Mutants of a nanobody designed against a DUF4926 domain-containing protein

The target is a bacterial DUF4926 domain-containing protein: MIKELDTVVLIRDIREYGLASGDIGVVVYSYKNGDSYEVEFVTADGKTLAVLTLTSKEIRPMKNREILHVREIAEVI

The starting nanobody, numbered sequentially rather than by an antibody scheme, is: EVQLVESGGGLVQPGGSLRLSCAASGVTLSLPNMSWVRQAPGKGLEWIGRIDFRGRIDYNPSLKSLVTISRDNSKNTLYLQMNSLRAEDTATYYCAKENSIYIDGDPVTGDYVYWGQGTTVTVSS

A model of the two together, with the target as the first chain:
């Protein structure tokens, strides 16, 4: 069950926002419809990259046996 | 379910003022990024301004002197105050929850997720 302040993992690419499957976000709000979440994605220097409304079709909880990896965002200009 | 309902539209004379309201249910308005958007008859959507999840407010530069966005968390309501209204401000006004990206720390609208029905403002003598 996904709840506020949970760390979540994208399960698909969101190319229009430069996000990829495996990217880590934080749930900042759980909508009362029970399946929608407001998720913030942040780069390592603490800058917000995106704030998106996502469902359980786009995110999942981290698993206990997962090792975290990093992805450098592509230069976009 | 998320529901956004705009109100406060109507007929107003040029130079007048009007405050629009966006009442929300199914979402606490202080948390998502929210925008006001308008559509004049026969025209496309025009972005008015945004209040983001941290409380930062940004305005369309062409409208900045005429509008003020505010929020009353106790009523879960977003407001648009409009002053010095002109005939070209005649439009249907919407509040919407947006998906935002941040470019150099500045939010930019990606797309809109939830919309209200709109409230119509007519500026006419």
């Amino acid at each position: 069950m996904i709840k506020e302040l949970d760390t979540v993992v994208l399960i698909r690419d969101i190319r229009e926002y430069g996000l990829a499957s495996g990217d880590i976000g934080v749930v900042v709000y759980s909508y009362k419809n029970g399946d929608s979440y407001e998720v913030e994605f942040v780069t390592a220097d603490g800058k917000t990259l995106a704030v998106l409304t996502l469902t359980s079709k786009e995110i999942r909880p981290m698993k206990n046996r997962e090792i975290l990896h990093v992805r450098e965002i592509a230069e976009v200009i | 379910e998320v529901q956004l309902v705009e109100s406060g539209g109507g007929l107003v004379q040029p130079g007048g003022s009007l405050r629009l309201s966006c009442a929300a249910s199914g979402v606490t308005l202080s948390l998502p990024n929210m925008s006001w958007v308008r559509q004049a008859p026969g025209k496309g959507l025009e972005w008015i301004g945004r209040i983001d999840f941290r409380g930062r407010i940004d305005y369309n530069p062409s409208l900045k002197s005429l509008v003020t966005i505010s929020r009353d968390n106790s009523k879960n309501t977003l407001y648009l105050q409009m002053n010095s209204l002109r005939a070209e401000d005649t439009a249907t006004y919407y509040c919407a929850k947006e998906n935002s990206i941040y470019i150099d720390g500045d939010p930019v609208t990606g797309d809109y997720v939830y919309w209200g029905q709109g409230t119509t403002v007519t500026v006419s003598s």

All structures are computer models, and the effects on binding are predicted from their interfaces rather than measured.

Mutating nanobody Tyr102 to Ile, in the CDR3 loop, reduces predicted binding. The tyrosine lies against target Thr48, Leu49 and Val51, and its backbone hydrogen-bonds to that of Leu49. The mutant cannot be placed reliably, but a smaller, branched side chain may cover this surface less well than a flat ring. The starting design remains the parent sequence, the best so far and the basis for the next mutant.

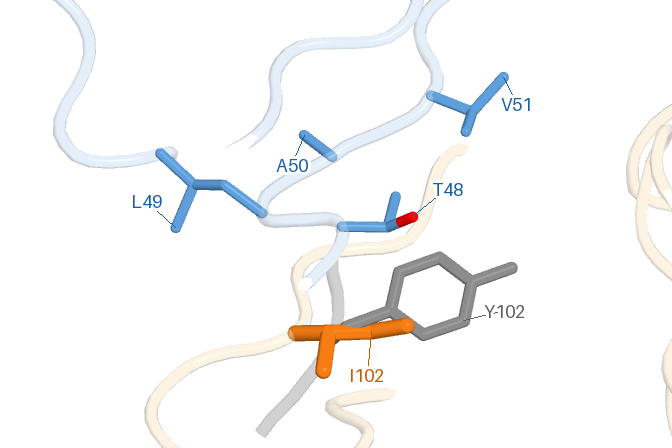
Tyr102 to Ile beside target Thr48, Leu49 and Val51, with the old side chain gray, the new one orange and target residues blue. Each close-up shows one of several predicted models, with close polar atoms joined by dashes; a bond that most other predictions lack is treated as absent in the text.

Asn99 to Asp with Asp111 to Glu, both in CDR3, is predicted to be damaging and is not kept. In the parent sequence, Asn99 touches target Leu52 and hydrogen-bonds to the Thr53 backbone, while the nanobody's Asp111 hydrogen-bonds to target Tyr17. Added charge or length could disturb these bonds, but no dependable model shows whether either does.

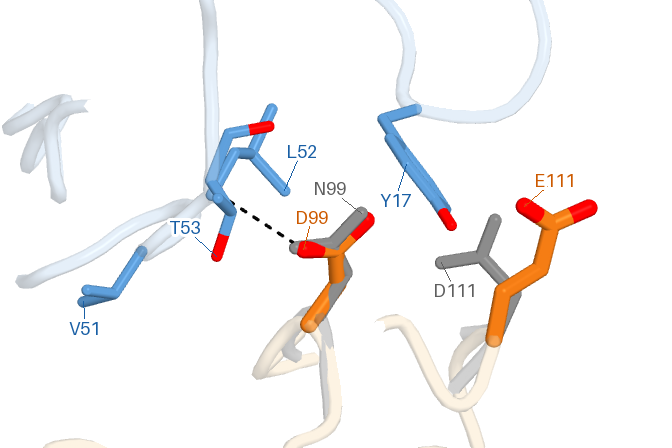
Asn99 to Asp and Asp111 to Glu near target Tyr17, Leu52 and Thr53.

Pro32 to Leu, in CDR1, improves predicted binding. Proline only grazes target Tyr31 and Glu38, whereas leucine rests against the strand residue Glu38. Its longer nonpolar side chain probably fills space that the compact proline leaves open. This mutant becomes the parent sequence.

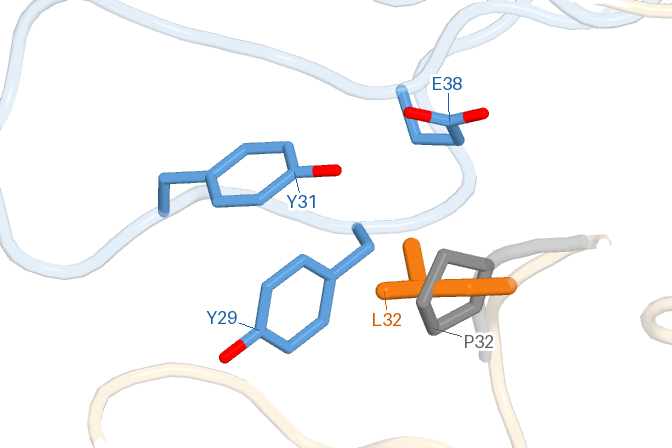
Pro32 to Leu near target Tyr29, Tyr31 and Glu38.

Combining Leu32 to Met with Tyr102 to Leu gives a large predicted loss, so neither is retained. The replaced residues contact target Glu38 and the Thr48–Leu49 segment, respectively, and the mutant's own contacts are uncertain. Removing the ring may again be costly, although the methionine could also contribute.

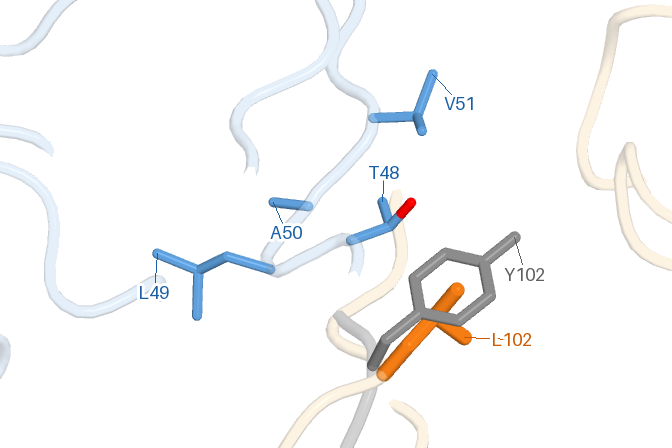
Tyr102 to Leu beside target Thr48 through Val51.

Tyr102 to Thr alone has a strongly negative predicted effect. No trustworthy complex emerges, but threonine is probably too short to reproduce the packing against target Thr48 and Leu49. A hydroxyl group appears to be no substitute for the full side chain, and Tyr102 stays.

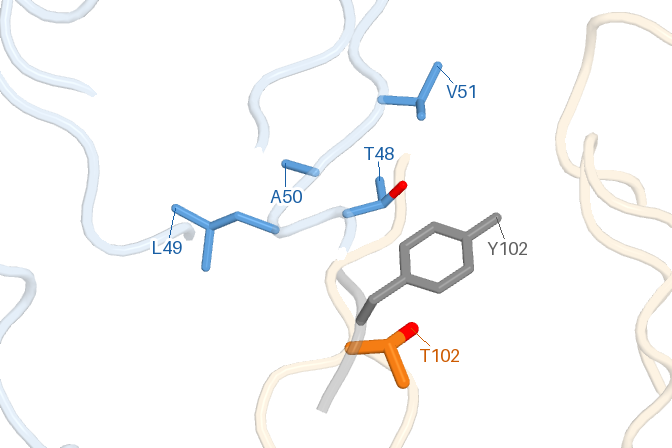
Tyr102 to Thr beside target Thr48 through Val51.

Val27 to Phe in CDR1, together with Asn99 to Trp, sharply reduces predicted binding and is discarded. Val27 sits against target Tyr29 and Tyr31, and nanobody Asn99 against the target strand at Leu52 and Thr53. Both replacements add bulk and might crowd the interface, but the mutant's placement is too uncertain to tell.

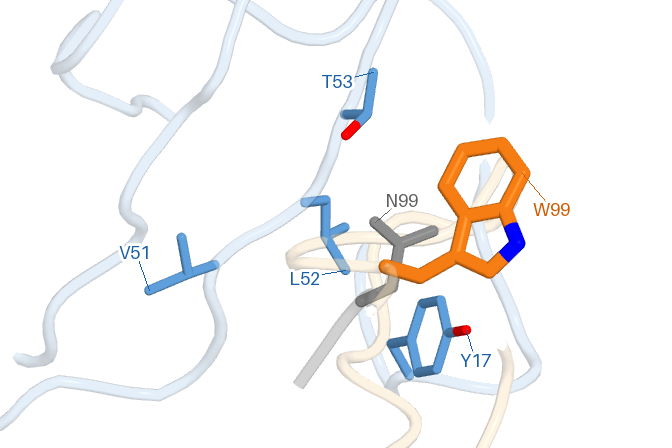
Asn99 to Trp near target Tyr17, Leu52 and Thr53, with the mutant overlaid on the parent pose.

Ser100 to Trp with Val113 to Asp, both in CDR3, is predicted to be highly damaging, and the parent sequence stands. Ser100 makes a backbone hydrogen bond with target Val51, and Val113 contacts target Thr53. Without a reliable structure, either the large ring or the charge introduced at a packing position could be responsible.

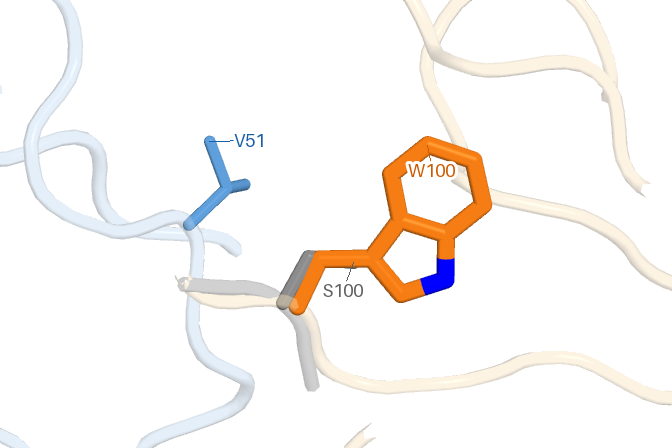
Ser100 to Trp beside target Val51.

Ser100 to Leu is predicted to be advantageous and is carried forward. The backbone bond to target Val51 persists, and nanobody Leu32 gains a contact with target Tyr29. Leu100 adds no packing of its own, so its contacts do not explain the gain; it may help settle the loop against the target strand.

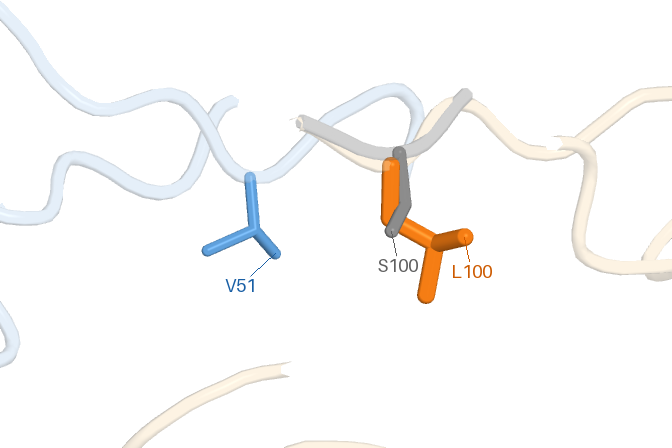
Ser100 to Leu beside target Val51.

Leu31 to Pro in CDR1, with Ile101 to Leu in CDR3, yields a predicted gain, and both enter the parent sequence. Position 31 still contacts target Tyr29, and position 101 still contacts target Tyr17. Elsewhere, nanobody Phe53 now reaches target Thr48, and nanobody Asn99 reaches Tyr17. The altered nonpolar shapes may allow a closer overall fit, but neither mutation can be credited separately.

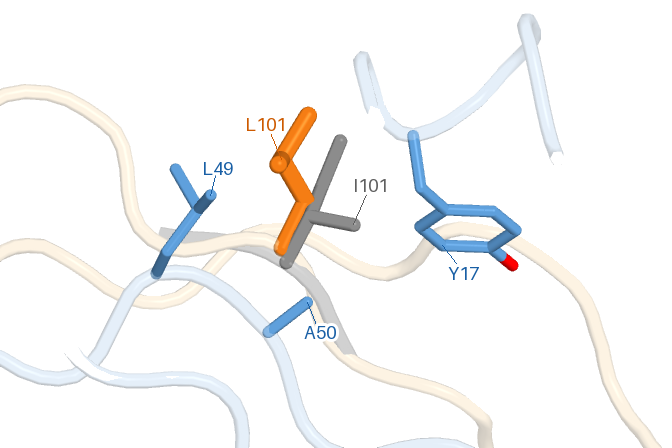
Ile101 to Leu near target Tyr17, Leu49 and Ala50.

For Asn99 to Val with Asp111 to Ile, the predicted effect is strongly negative, and the pair is dropped. The original residues hydrogen-bond to the target's Thr53 backbone and Tyr17, respectively. Valine and isoleucine cannot form side-chain hydrogen bonds, a plausible cause, although the mutant's binding geometry is unresolved.

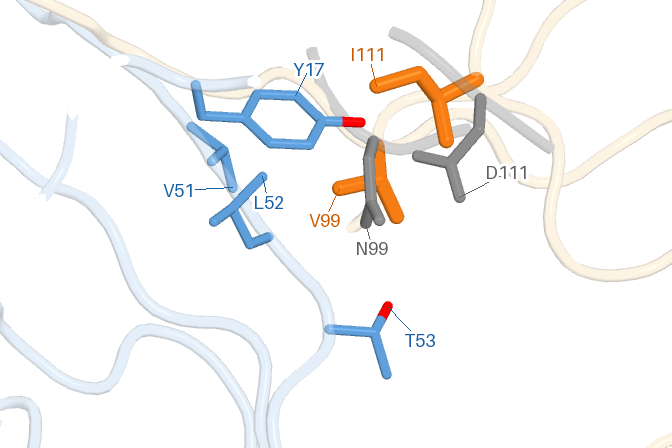
Asn99 to Val and Asp111 to Ile near target Tyr17, Leu52 and Thr53, with the mutant overlaid on the parent pose.

Leu101 to Glu leaves predicted binding essentially unchanged. Glutamate lies against target Tyr17 as leucine does, although nanobody Asn99 loses its contact with that residue. The nonpolar stem of glutamate may supply enough packing for the charge to be tolerated. The parent sequence keeps Leu101.

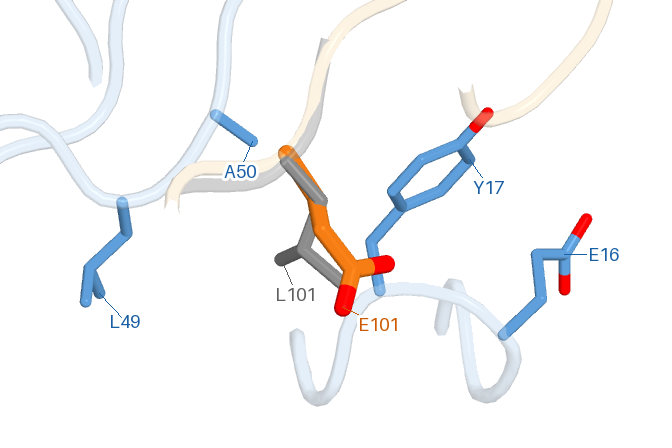
Leu101 to Glu near target Glu16, Tyr17, Leu49 and Ala50.

Asn99 to Gln with Leu101 to Gly produces a large predicted loss and is not adopted. The nanobody shifts on the target. Gln99 touches target Thr53 but lacks the earlier hydrogen bond and the packing with Tyr17 and Leu52, while Gly101 leaves Tyr17 and only brushes Thr53. Nanobody Phe53 and Tyr102 both lose contact with target Thr48, and Tyr102 no longer packs against Leu49. The longer amide, the flexible glycine or both may unseat CDR3.

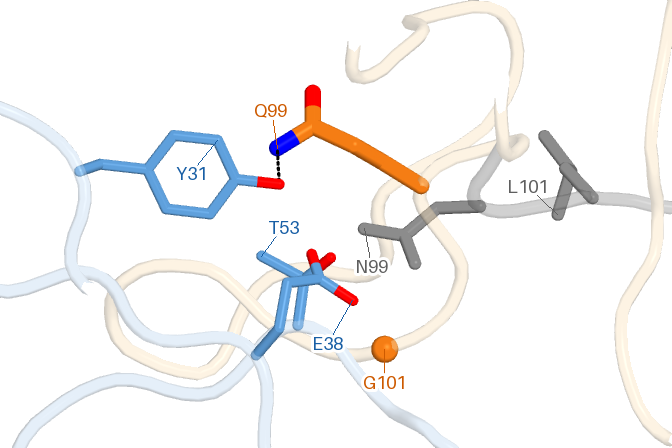
Asn99 to Gln and Leu101 to Gly near target Tyr31, Glu38 and Thr53, with the parent nanobody overlaid on the new pose.

With Leu100 to Tyr, predicted binding is reduced, so leucine remains. Tyrosine preserves the backbone bond and adds packing against target Thr48, Ala50 and Val51, and new hydrogen bonds to target Tyr17 and Tyr31 appear elsewhere. However, nanobody Phe53, Asn99 and Tyr102 lose their packing against target Glu40, Tyr17 and Thr48, respectively. The ring may gain its contacts at the expense of more useful ones.

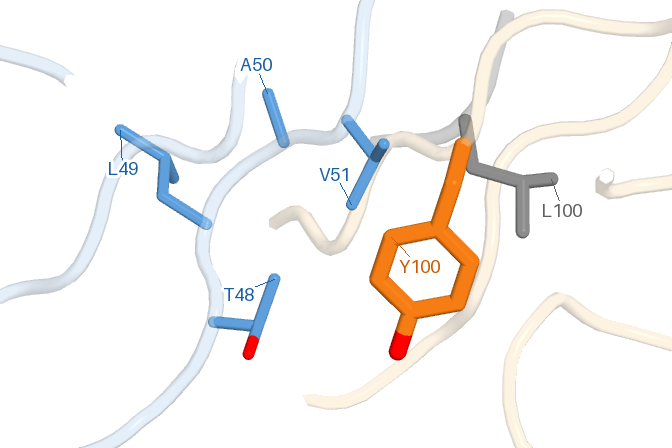
Leu100 to Tyr beside target Thr48 through Val51.

Asn99 to Trp on its own is predicted to be severely damaging and is set aside. Tryptophan still contacts target Tyr17 and Leu52, but the hydrogen bond to the Thr53 backbone disappears. Tyr17 also loses its bonds to nanobody Asp111, bonding to the backbone of nanobody Gly110 instead. This suggests that the compact amide supports a polar network that bulk cannot replace.

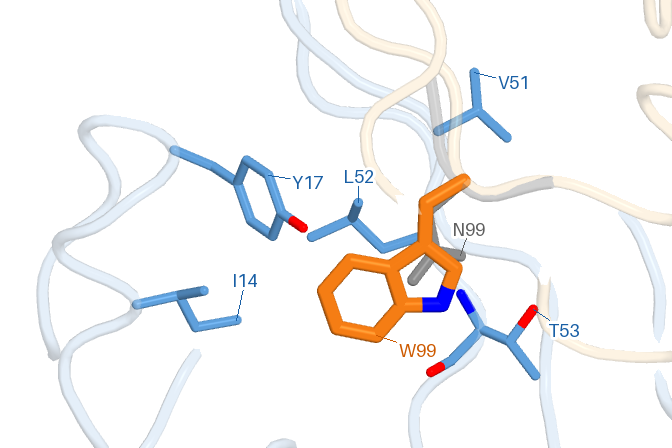
Asn99 to Trp near target Ile14, Tyr17, Leu52 and Thr53.

Pairing Val27 to Phe with Asn99 to Asp has a negative predicted effect, leaving the parent sequence in place. Phe27 maintains the contacts with target Tyr29 and Tyr31. Asp99 retains the packing and hydrogen bond of asparagine but puts a negative charge near target Glu38. Repulsion is a reasonable explanation, consistent with the earlier Asp99 mutant, although neither isolates this mutation.

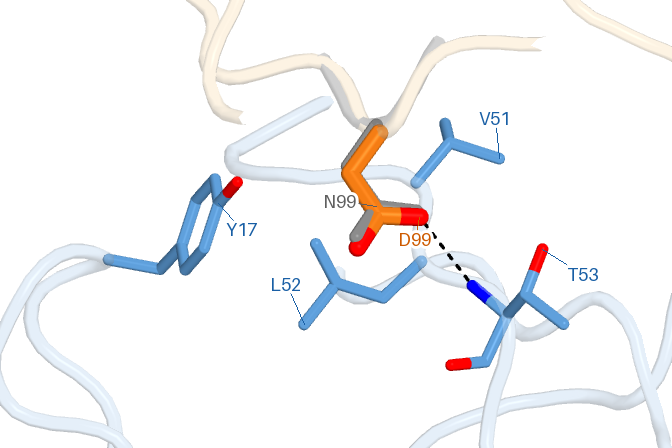
Asn99 to Asp near target Tyr17, Leu52 and Thr53.

Tyr102 to Asp greatly reduces predicted binding and is not kept. The backbone bond to target Leu49 survives, but packing against Thr48 and Leu49 is lost, as is the bond from the nanobody's Asp111 backbone to target Tyr17. New hydrogen bonds from nanobody Arg54 and Asn99 to target Thr48 and Tyr17 do not compensate. As with the other replacements here, the missing aromatic surface is the likely cause.

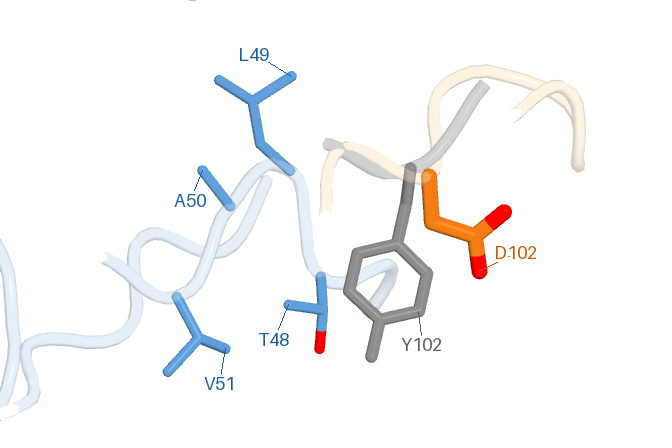
Tyr102 to Asp beside target Thr48 through Val51.

The best design combines Leu31 to Pro, Pro32 to Leu, Ser100 to Leu and Ile101 to Leu. Its interface is modelled with confidence, and its predicted binding is greatly improved over the start.

Its sequence is: EVQLVESGGGLVQPGGSLRLSCAASGVTLSPLNMSWVRQAPGKGLEWIGRIDFRGRIDYNPSLKSLVTISRDNSKNTLYLQMNSLRAEDTATYYCAKENLLYIDGDPVTGDYVYWGQGTTVTVSS

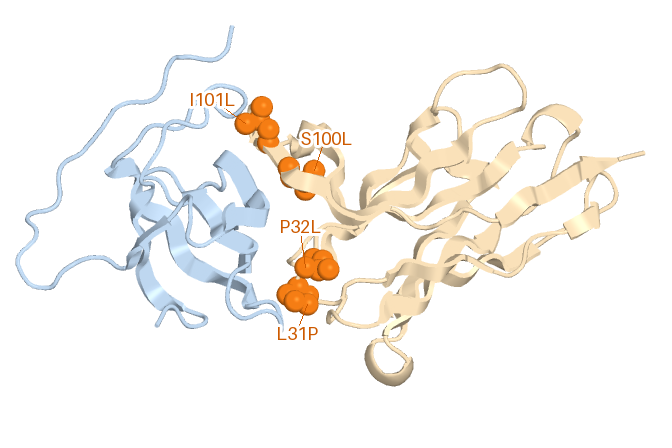
The final complex, with the target pale blue, the nanobody pale orange and side chains that differ from the start as orange spheres.

For this target, the predictions favor a CDR3 that hydrogen-bonds along the target strand from Leu49 to Thr53, with an aromatic tyrosine at nanobody position 102 and a small, neutral asparagine at 99. Leucine is preferred to serine or tyrosine at 100, and to proline at 32, where it reaches target Tyr29 and Glu38. Nanobody Pro31 and Leu101 are favored as a pair, although position 101 also accepts glutamate against target Tyr17.

The modelled interface also retains salt bridges from nanobody Arg54 and Lys97 to target Glu40 and Glu38, hydrogen bonds from nanobody Asp111 to target Tyr17, and packing around target Tyr29 and Tyr31, none of which is tested in isolation. The predictions argue against aliphatic or small polar residues at nanobody position 102 and large rings at 99 or 100. On the weaker evidence of paired mutations, they also disfavor an acidic residue at 99, close to target Glu38, and nonpolar replacements for Asn99 and Asp111.